The target is the Nudix hydrolase domain of RNA pyrophosphohydrolase from Xanthomonas axonopodis pv. citri.

Target sequence: GFRPNVGIVLMRQDGQVFWARRVRRDGWQFPQGGMNTDETPVEAMYRELREETGLLPEHVELLGATPGWLRYRLPSRAVRRNERQVCIGQKQVWFLLQFTGDESHLKLDHTDTPEFDHWRWVDFWYPVEHVVMFKRGVYARALR

Starting minibinder sequence: DKVVHQEKNKKGTKTIIIFEESPGAYAVLLIDAEAGTFAFLRYEPSQNITLEEVIEKARKFLQ

The predicted pose of the binder on its target:
């Protein structure tokens, strides 16, 4: 089944974006995570922001979100008689946030099981070339 | 990579931001503050598009 998910593009005033390395799993990614039951996407976004970066709503300005849900379709298209594809994957809303706080507000180790162990600001273009989910979903669907 | 163009509509409710990675490679960030949405476009060098053309296309979003 599908689990709703939210993703975060956290942009500094100069246009660079937050990019972080996961603890225990190789790879860098934007902050992201699943929605809890009865959360709105905005509520889930702020919860994930705090859990993964330590940032509170007052440290950011919400600039926008992708319209509607972006669905990732798996490359393998299983044949179903009443569908041309099997919809196994994530459905996501991505949020664009302006960082308005201070880097001292970033706390990757605020919990006993942090999501990330390193972070850096990178050029806006850099993550979109290296994140399969972002390349596949956000670009193709965001302008409809 | 740098911002090479930024523009808002008259009301200030829509914004375009254009980044250039290299000659002919552009990313366009579109922000609609009233709708609370954003979108992202990429133009590759193989498309042979100029910055002026990218700006003109992006300005349609501001209308």
């Amino acid at each position: 089944g599908f689990r709703p998910n939210v993703g975060i593009v956290l942009m500094r005033q100069d246009g660079q974006v937050f990019w972080a390395r996961r603890v225990r799993r190789d790879g860098w990614q934007f902050p992201q995570g699943g929605m809890n039951t009865d959360e709105t996407p905005v509520e889930a976004m702020y919860r994930e922001l705090r859990e993964e970066t330590g940032l509170l709503p007052e440290h950011v300005e919400l600039l926008g979100a992708t319209p509607g849900w972006l669905r990732y379709r798996l490359p393998s298209r299983a044949v179903r008689r009443n569908e041309r594809q099997v919809c196994i994957g994530q459905k996501q809303v991505w949020f664009l946030l302006q960082f308005t706080g201070d880097e001292s507000h970033l706390k990757l180790d605020h919990t006993d099981t942090p999501e990330f162990d390193h972070w850096r600001w990178v050029d806006f273009w850099y993550p979109v070339e290296h994140v399969v989910m972002f390349k596949r979903g956000v670009y193709a669907r965001a302008l409809r | 990579d740098k911002v090479v163009h930024q523009e808002k509509n008259k009301k200030g409710t829509k914004t375009i931001i254009i980044f250039e990675e290299s000659p002919g490679a552009y990313a366009v960030l579109l922000i609609d503050a009233e709708a609370g949405t954003f979108a992202f476009l990429r133009y590759e060098p193989s498309q042979n598009i100029t910055l002026e053309e990218v700006i003109e296309k992006a300005r349609k979003f501001l209308q």

Every structure and outcome here is a computed prediction, with no experiment to confirm it.

Round 1 makes the swap D1->Y in the loop that begins the binder. The starting design, our first reference, has no reliable placement on the target, so none of its residues has contacts to report. The swap is predicted to leave binding just as poor, and the placement stays uncertain.

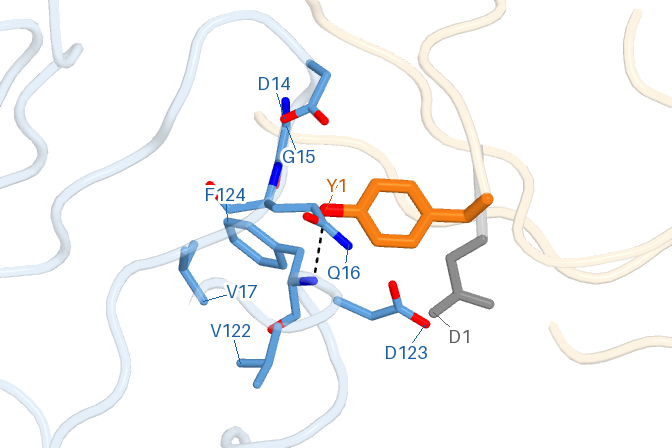
D1->Y near target D14, Q16 and D123, with the old side chain gray, the new one orange and target residues blue. Here and below, any dashes link polar atoms that lie close in one sampled model; only those that persist from model to model count as bonds in the text.

Round 2 tries F19->M, trading an aromatic ring on the binder's second strand for a flexible side chain. The computed verdict is an equally poor binder, again without a trustworthy pose.

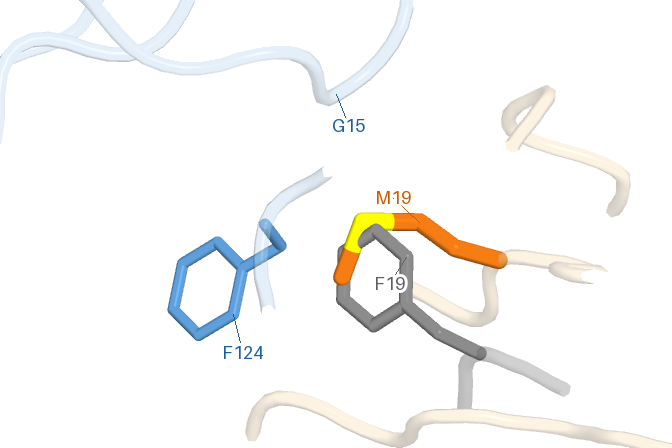
F19->M beside target G15 and F124.

Round 3 puts a larger, aromatic residue on the binder's third strand with I31->Y. This is likely a wash, and no dependable contacts emerge to explain why.

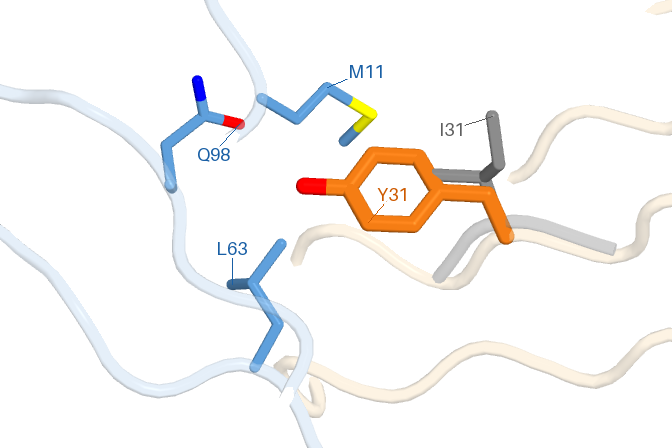
I31->Y near target M11, L63 and Q98, with the old binder laid onto the new pose.

Round 4 exchanges one hydrophobic residue for another on the binder's fourth strand, L41->M. Modelling suggests that recognition of the target remains as poor as before, with the pose still unresolved.

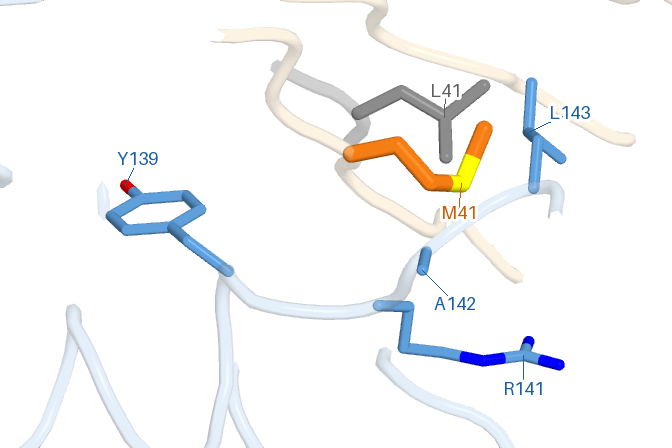
L41->M with target Y139, R141, A142 and L143.

Round 5 combines F19->M with A39->K, which adds a positive charge to the binder's fourth strand. The pair is predicted to leave binding unchanged. No clear docking position appears.

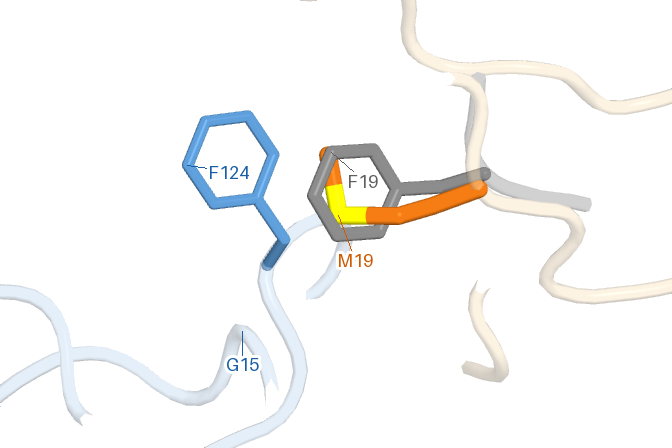
The F19->M half of the pair, with target G15 and F124.

Round 6 removes a bulky side chain from that strand with F40->G. The predicted verdict is another equally weak binder whose placement cannot be trusted.

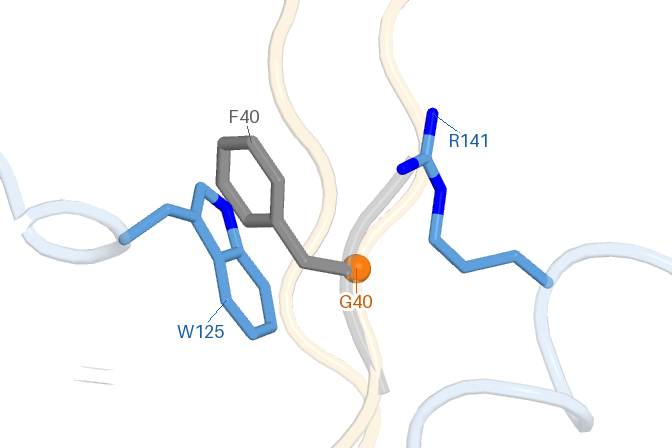
F40->G near target W125 and R141, with the old binder overlaid on the new pose.

Round 7 shortens a hydrophobic side chain on the binder's third strand, L29->V. The swap is expected to make little difference, and it yields no reliable interface.

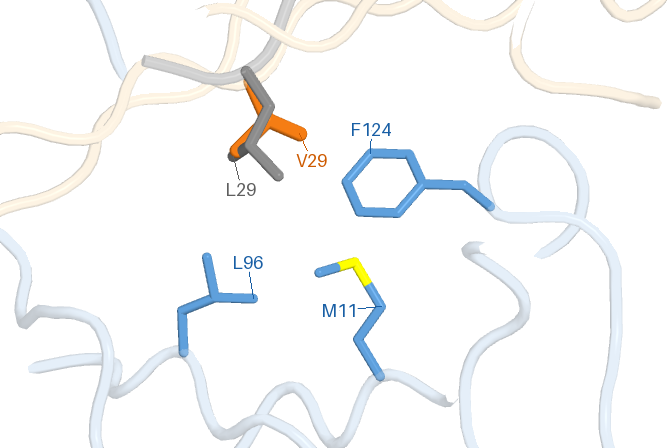
L29->V with target M11, L96 and F124.

Round 8 tries T37->H on the binder's fourth strand. Modelling suggests that recognition stays about the same. Neither version has a settled pose, so the comparison says little about this position. The starting design is still the reference.

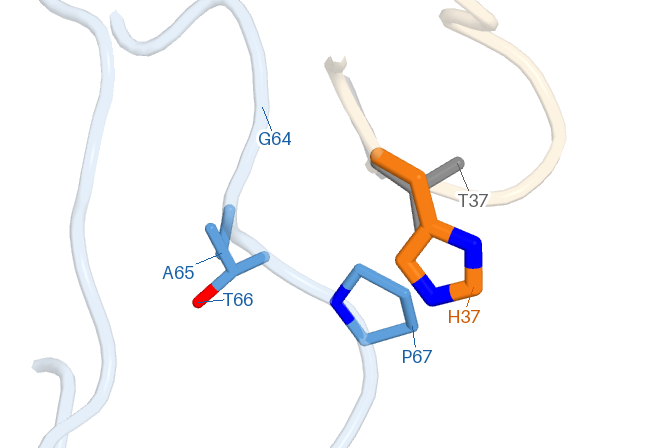
T37->H beside target G64, A65, T66 and P67.

Round 9 replaces the binder's first residue, which has no assignable contacts, with a small polar one: D1->S. The swap is predicted to strengthen binding, and this variant becomes the reference. A pose now emerges in which S1 rests against target D123 and hydrogen bonds to it through the binder's backbone. Removing a negative charge near an aspartate plausibly helps. Tyrosine also removed that charge without benefit, however, so serine's small size may matter too.

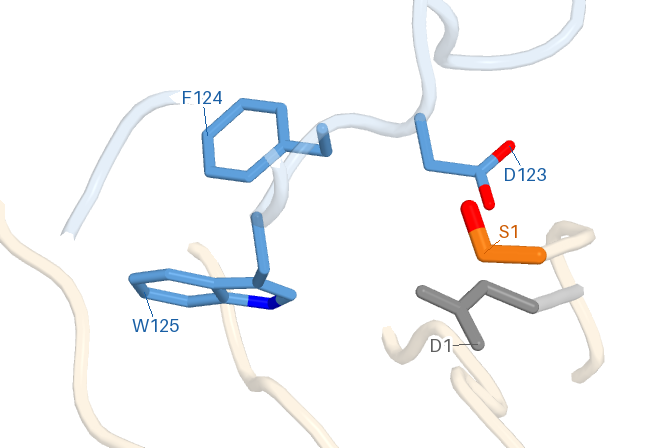
D1->S with target D123, F124 and W125.

Round 10 pairs V3->L with F40->G. In the reference, V3 on the binder's first strand grazes target D14 and G15, while F40 lies against target W125, F134, V138 and Y139. The pair is predicted to be a large improvement, and both swaps enter the reference.

The binder shifts, and G40 makes main-chain hydrogen bonds with the backbone of target L143 and R144. L3 only brushes target Q13 and D14. Elsewhere, binder S1 trades its hydrogen bond to target D123 for one to the backbone of D14, binder F19 moves from target F124 to M11 and D14, and binder E21 stops leaning on target W125. Losing the ring may let the fourth strand approach the target backbone. Yet F40->G alone did nothing while D1 was present, and V3->L is untested alone, so neither swap can claim the gain.

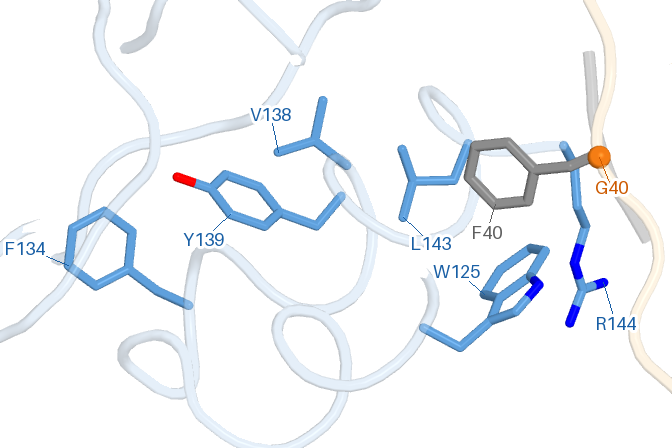
F40->G among target W125, F134, V138, Y139, L143 and R144.

Round 11 makes the swap T37->V, where the binder's threonine sits against target P67. Modelling suggests that this greatly hinders recognition, so the reference stands. The variant has no dependable pose. Valine has nearly the shape of threonine but carries a methyl in place of the hydroxyl, which suggests that the hydroxyl matters, although the contact with proline does not explain how.

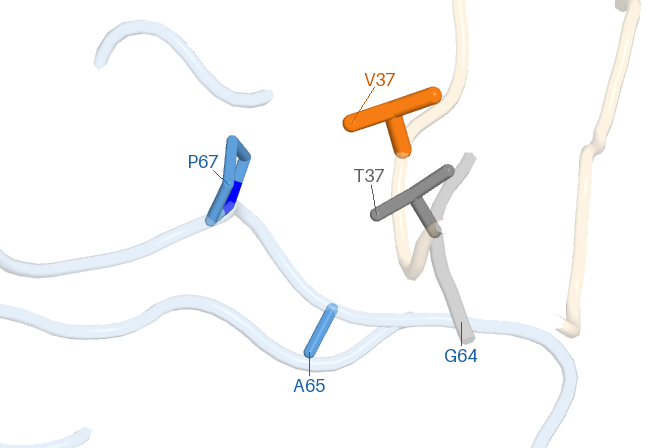
T37->V beside target G64, A65 and P67.

Round 12 combines G36->Q and F38->I on the binder's fourth strand. G36 shares a backbone hydrogen bond with target A65, and F38 covers target G64, A65, T66 and L96. The pair is predicted to weaken binding sharply and is not kept.

In the shifted pose, Q36 touches target P67 and lacks the backbone bond, while I38 reaches only target A65 and T66. Binder S1 returns to target D123, and binder F19 leaves target M11 and D14. Isoleucine may be too small to replace the ring, or glutamine may crowd a close approach of backbones. The two effects cannot be separated here.

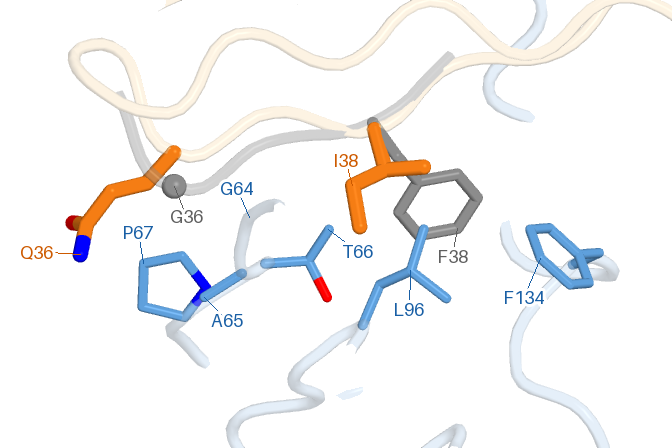
G36->Q and F38->I near target G64 to P67 and L96, with the old binder laid onto the new pose.

Round 13 tries E21->M on the binder's second strand. E21 lies against target D123, despite their like charges, and hydrogen bonds to the backbone of target F124. The computed verdict is a badly impaired binder, and the reference keeps E21.

M21 settles on target W125 as the pose moves. Binder S1 again switches from target D14 to D123, and binder F19 loses target M11 and D14. Methionine cannot reproduce the carboxylate's hydrogen bond, which is probably worth more than relief from the charge repulsion.

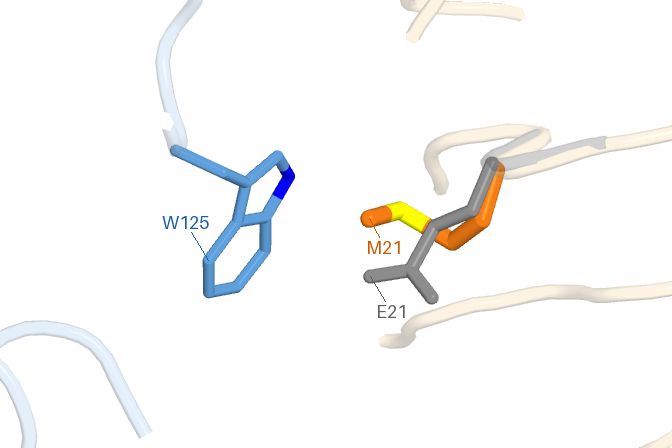
E21->M beside target W125, with the old binder overlaid on the new pose.

Round 14 makes the swap A39->R, where the binder's alanine only just reaches target L143 and R144. This is likely an improvement, and the variant becomes the reference. R39 lies against target R144, while binder G40 gives up its backbone bond to that residue. Both arginines are positive, so the gain presumably comes from the added contact surface of a long side chain. Lysine here showed no benefit in round 5, but it came with another swap in a design lacking a settled pose.

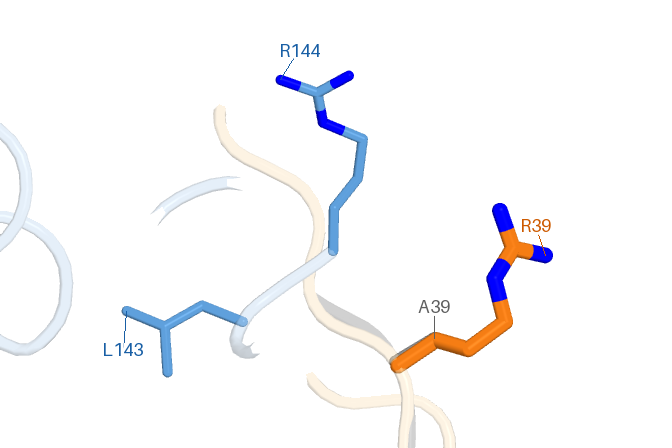
A39->R with target L143 and R144.

Round 15 pairs G36->Q with R39->Q. In the reference, G36 bonds to the backbone of target A65, and R39 rests on target R144. Modelling suggests that the pair severely hinders recognition, and the reference is unchanged.

Both glutamines preserve those contacts, so the visible changes lie elsewhere. Binder I31 and F38 gain target L96 and F95, respectively, but binder S1, L29 and T37 lose target Q16, L96 and P67. Binder R42 also comes near the like charge of target R144. These rearrangements may account for the loss. G36->Q has now appeared in two damaging pairs, which casts suspicion on it without isolating its effect.

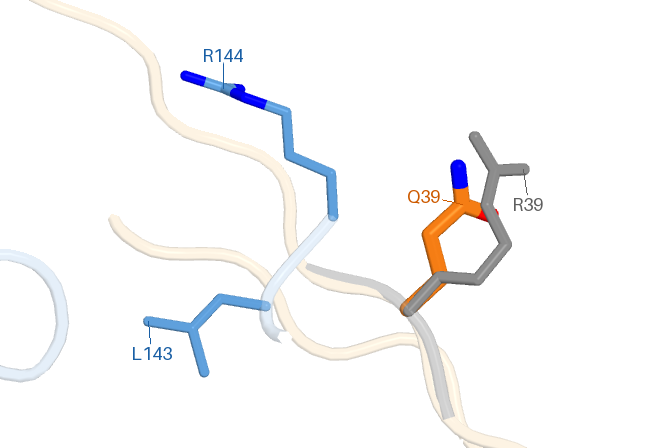
The R39->Q half of the pair, with target L143 and R144.

Round 16 tries T37->G, deleting the binder side chain that meets target P67. The swap is predicted to weaken binding greatly and is dropped. No reliable placement survives. Glycine offers no side-chain packing and may loosen the strand. Together with the valine result, this suggests that threonine's branched shape and hydroxyl are useful in combination.

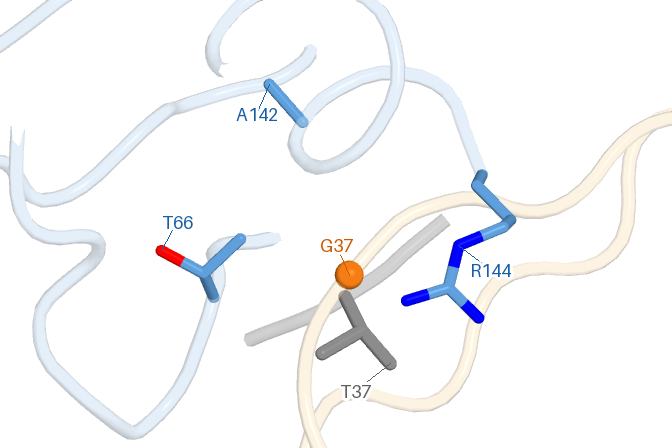
T37->G near target T66, A142 and R144, with the old binder laid onto the new pose.

Round 17 combines K2->N on the binder's first strand with R42->I on its fourth. K2 skims target D14, whereas R42 lies on target W125 and forms a salt bridge with target E129. The predicted verdict is an impaired binder, so neither swap is kept.

The pose shifts, bringing N2 against target D123. I42 meets target K135 and Y139 and makes backbone bonds with target A140 and A142, while binder F19 moves from target M11 and D14 back to F124. The lost salt bridge is a plausible cause, though K2->N may contribute.

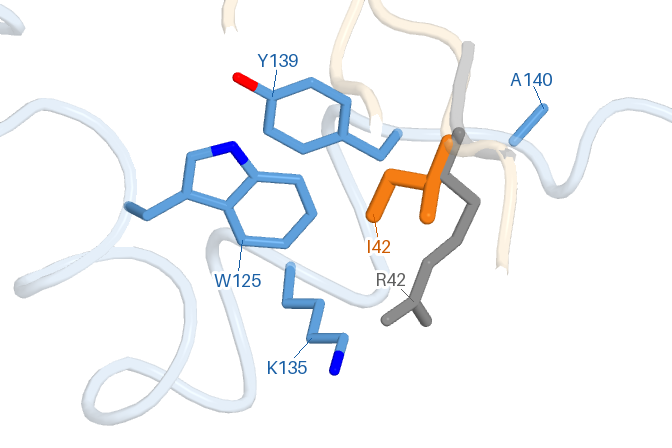
R42->I near target W125, K135, Y139 and A140, with the old binder overlaid on the new pose.

The best design overall is the reference from round 14. It carries D1->S, V3->L, A39->R and F40->G, and is predicted to bind far better than the start, with a confidently modelled interface.

Final sequence: SKLVHQEKNKKGTKTIIIFEESPGAYAVLLIDAEAGTFRGLRYEPSQNITLEEVIEKARKFLQ

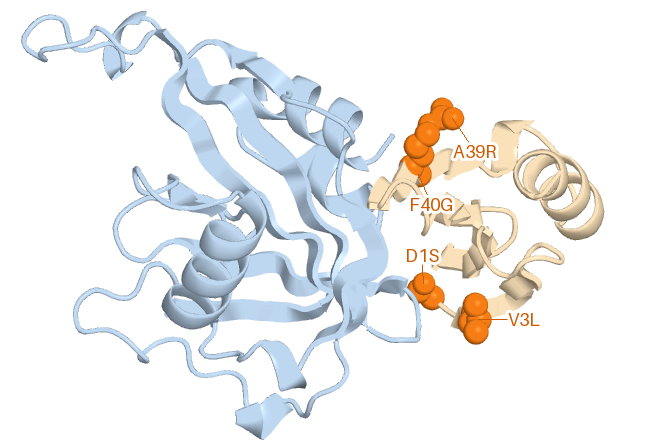
The final complex, with the target pale blue, the binder pale orange and the side chains that differ from the start as orange spheres.

The predictions favor a binder whose fourth strand lies close enough to the target to hydrogen bond through its backbone: G36 and F38 to target A65, G40 to target L143, and L41 to target W125. Along that strand they favor threonine at 37 against target P67 and a long arginine at 39 against target R144. Glycines at 36 and 40, an aromatic ring at 38 over target G64 to T66 and L96, and an arginine at 42 reaching target W125 and E129 also appear preferred, although that evidence comes from paired swaps.

Beyond this strand, the predictions favor a small polar residue at binder position 1, bonding to the backbone of target D14, and glutamate at 21, bonding to the backbone of target F124 and W125. Binder F19, L29 and I31 supply hydrophobic cover for target M11, L63, L96 and F124, but their alternatives are tested only in designs without a settled pose. The choices to avoid are aspartate or tyrosine at binder position 1, methionine at 21, and valine or glycine at 37. With less certainty, the same applies to added bulk at 36 or 40, loss of the ring at 38, and loss of either arginine at 39 or 42.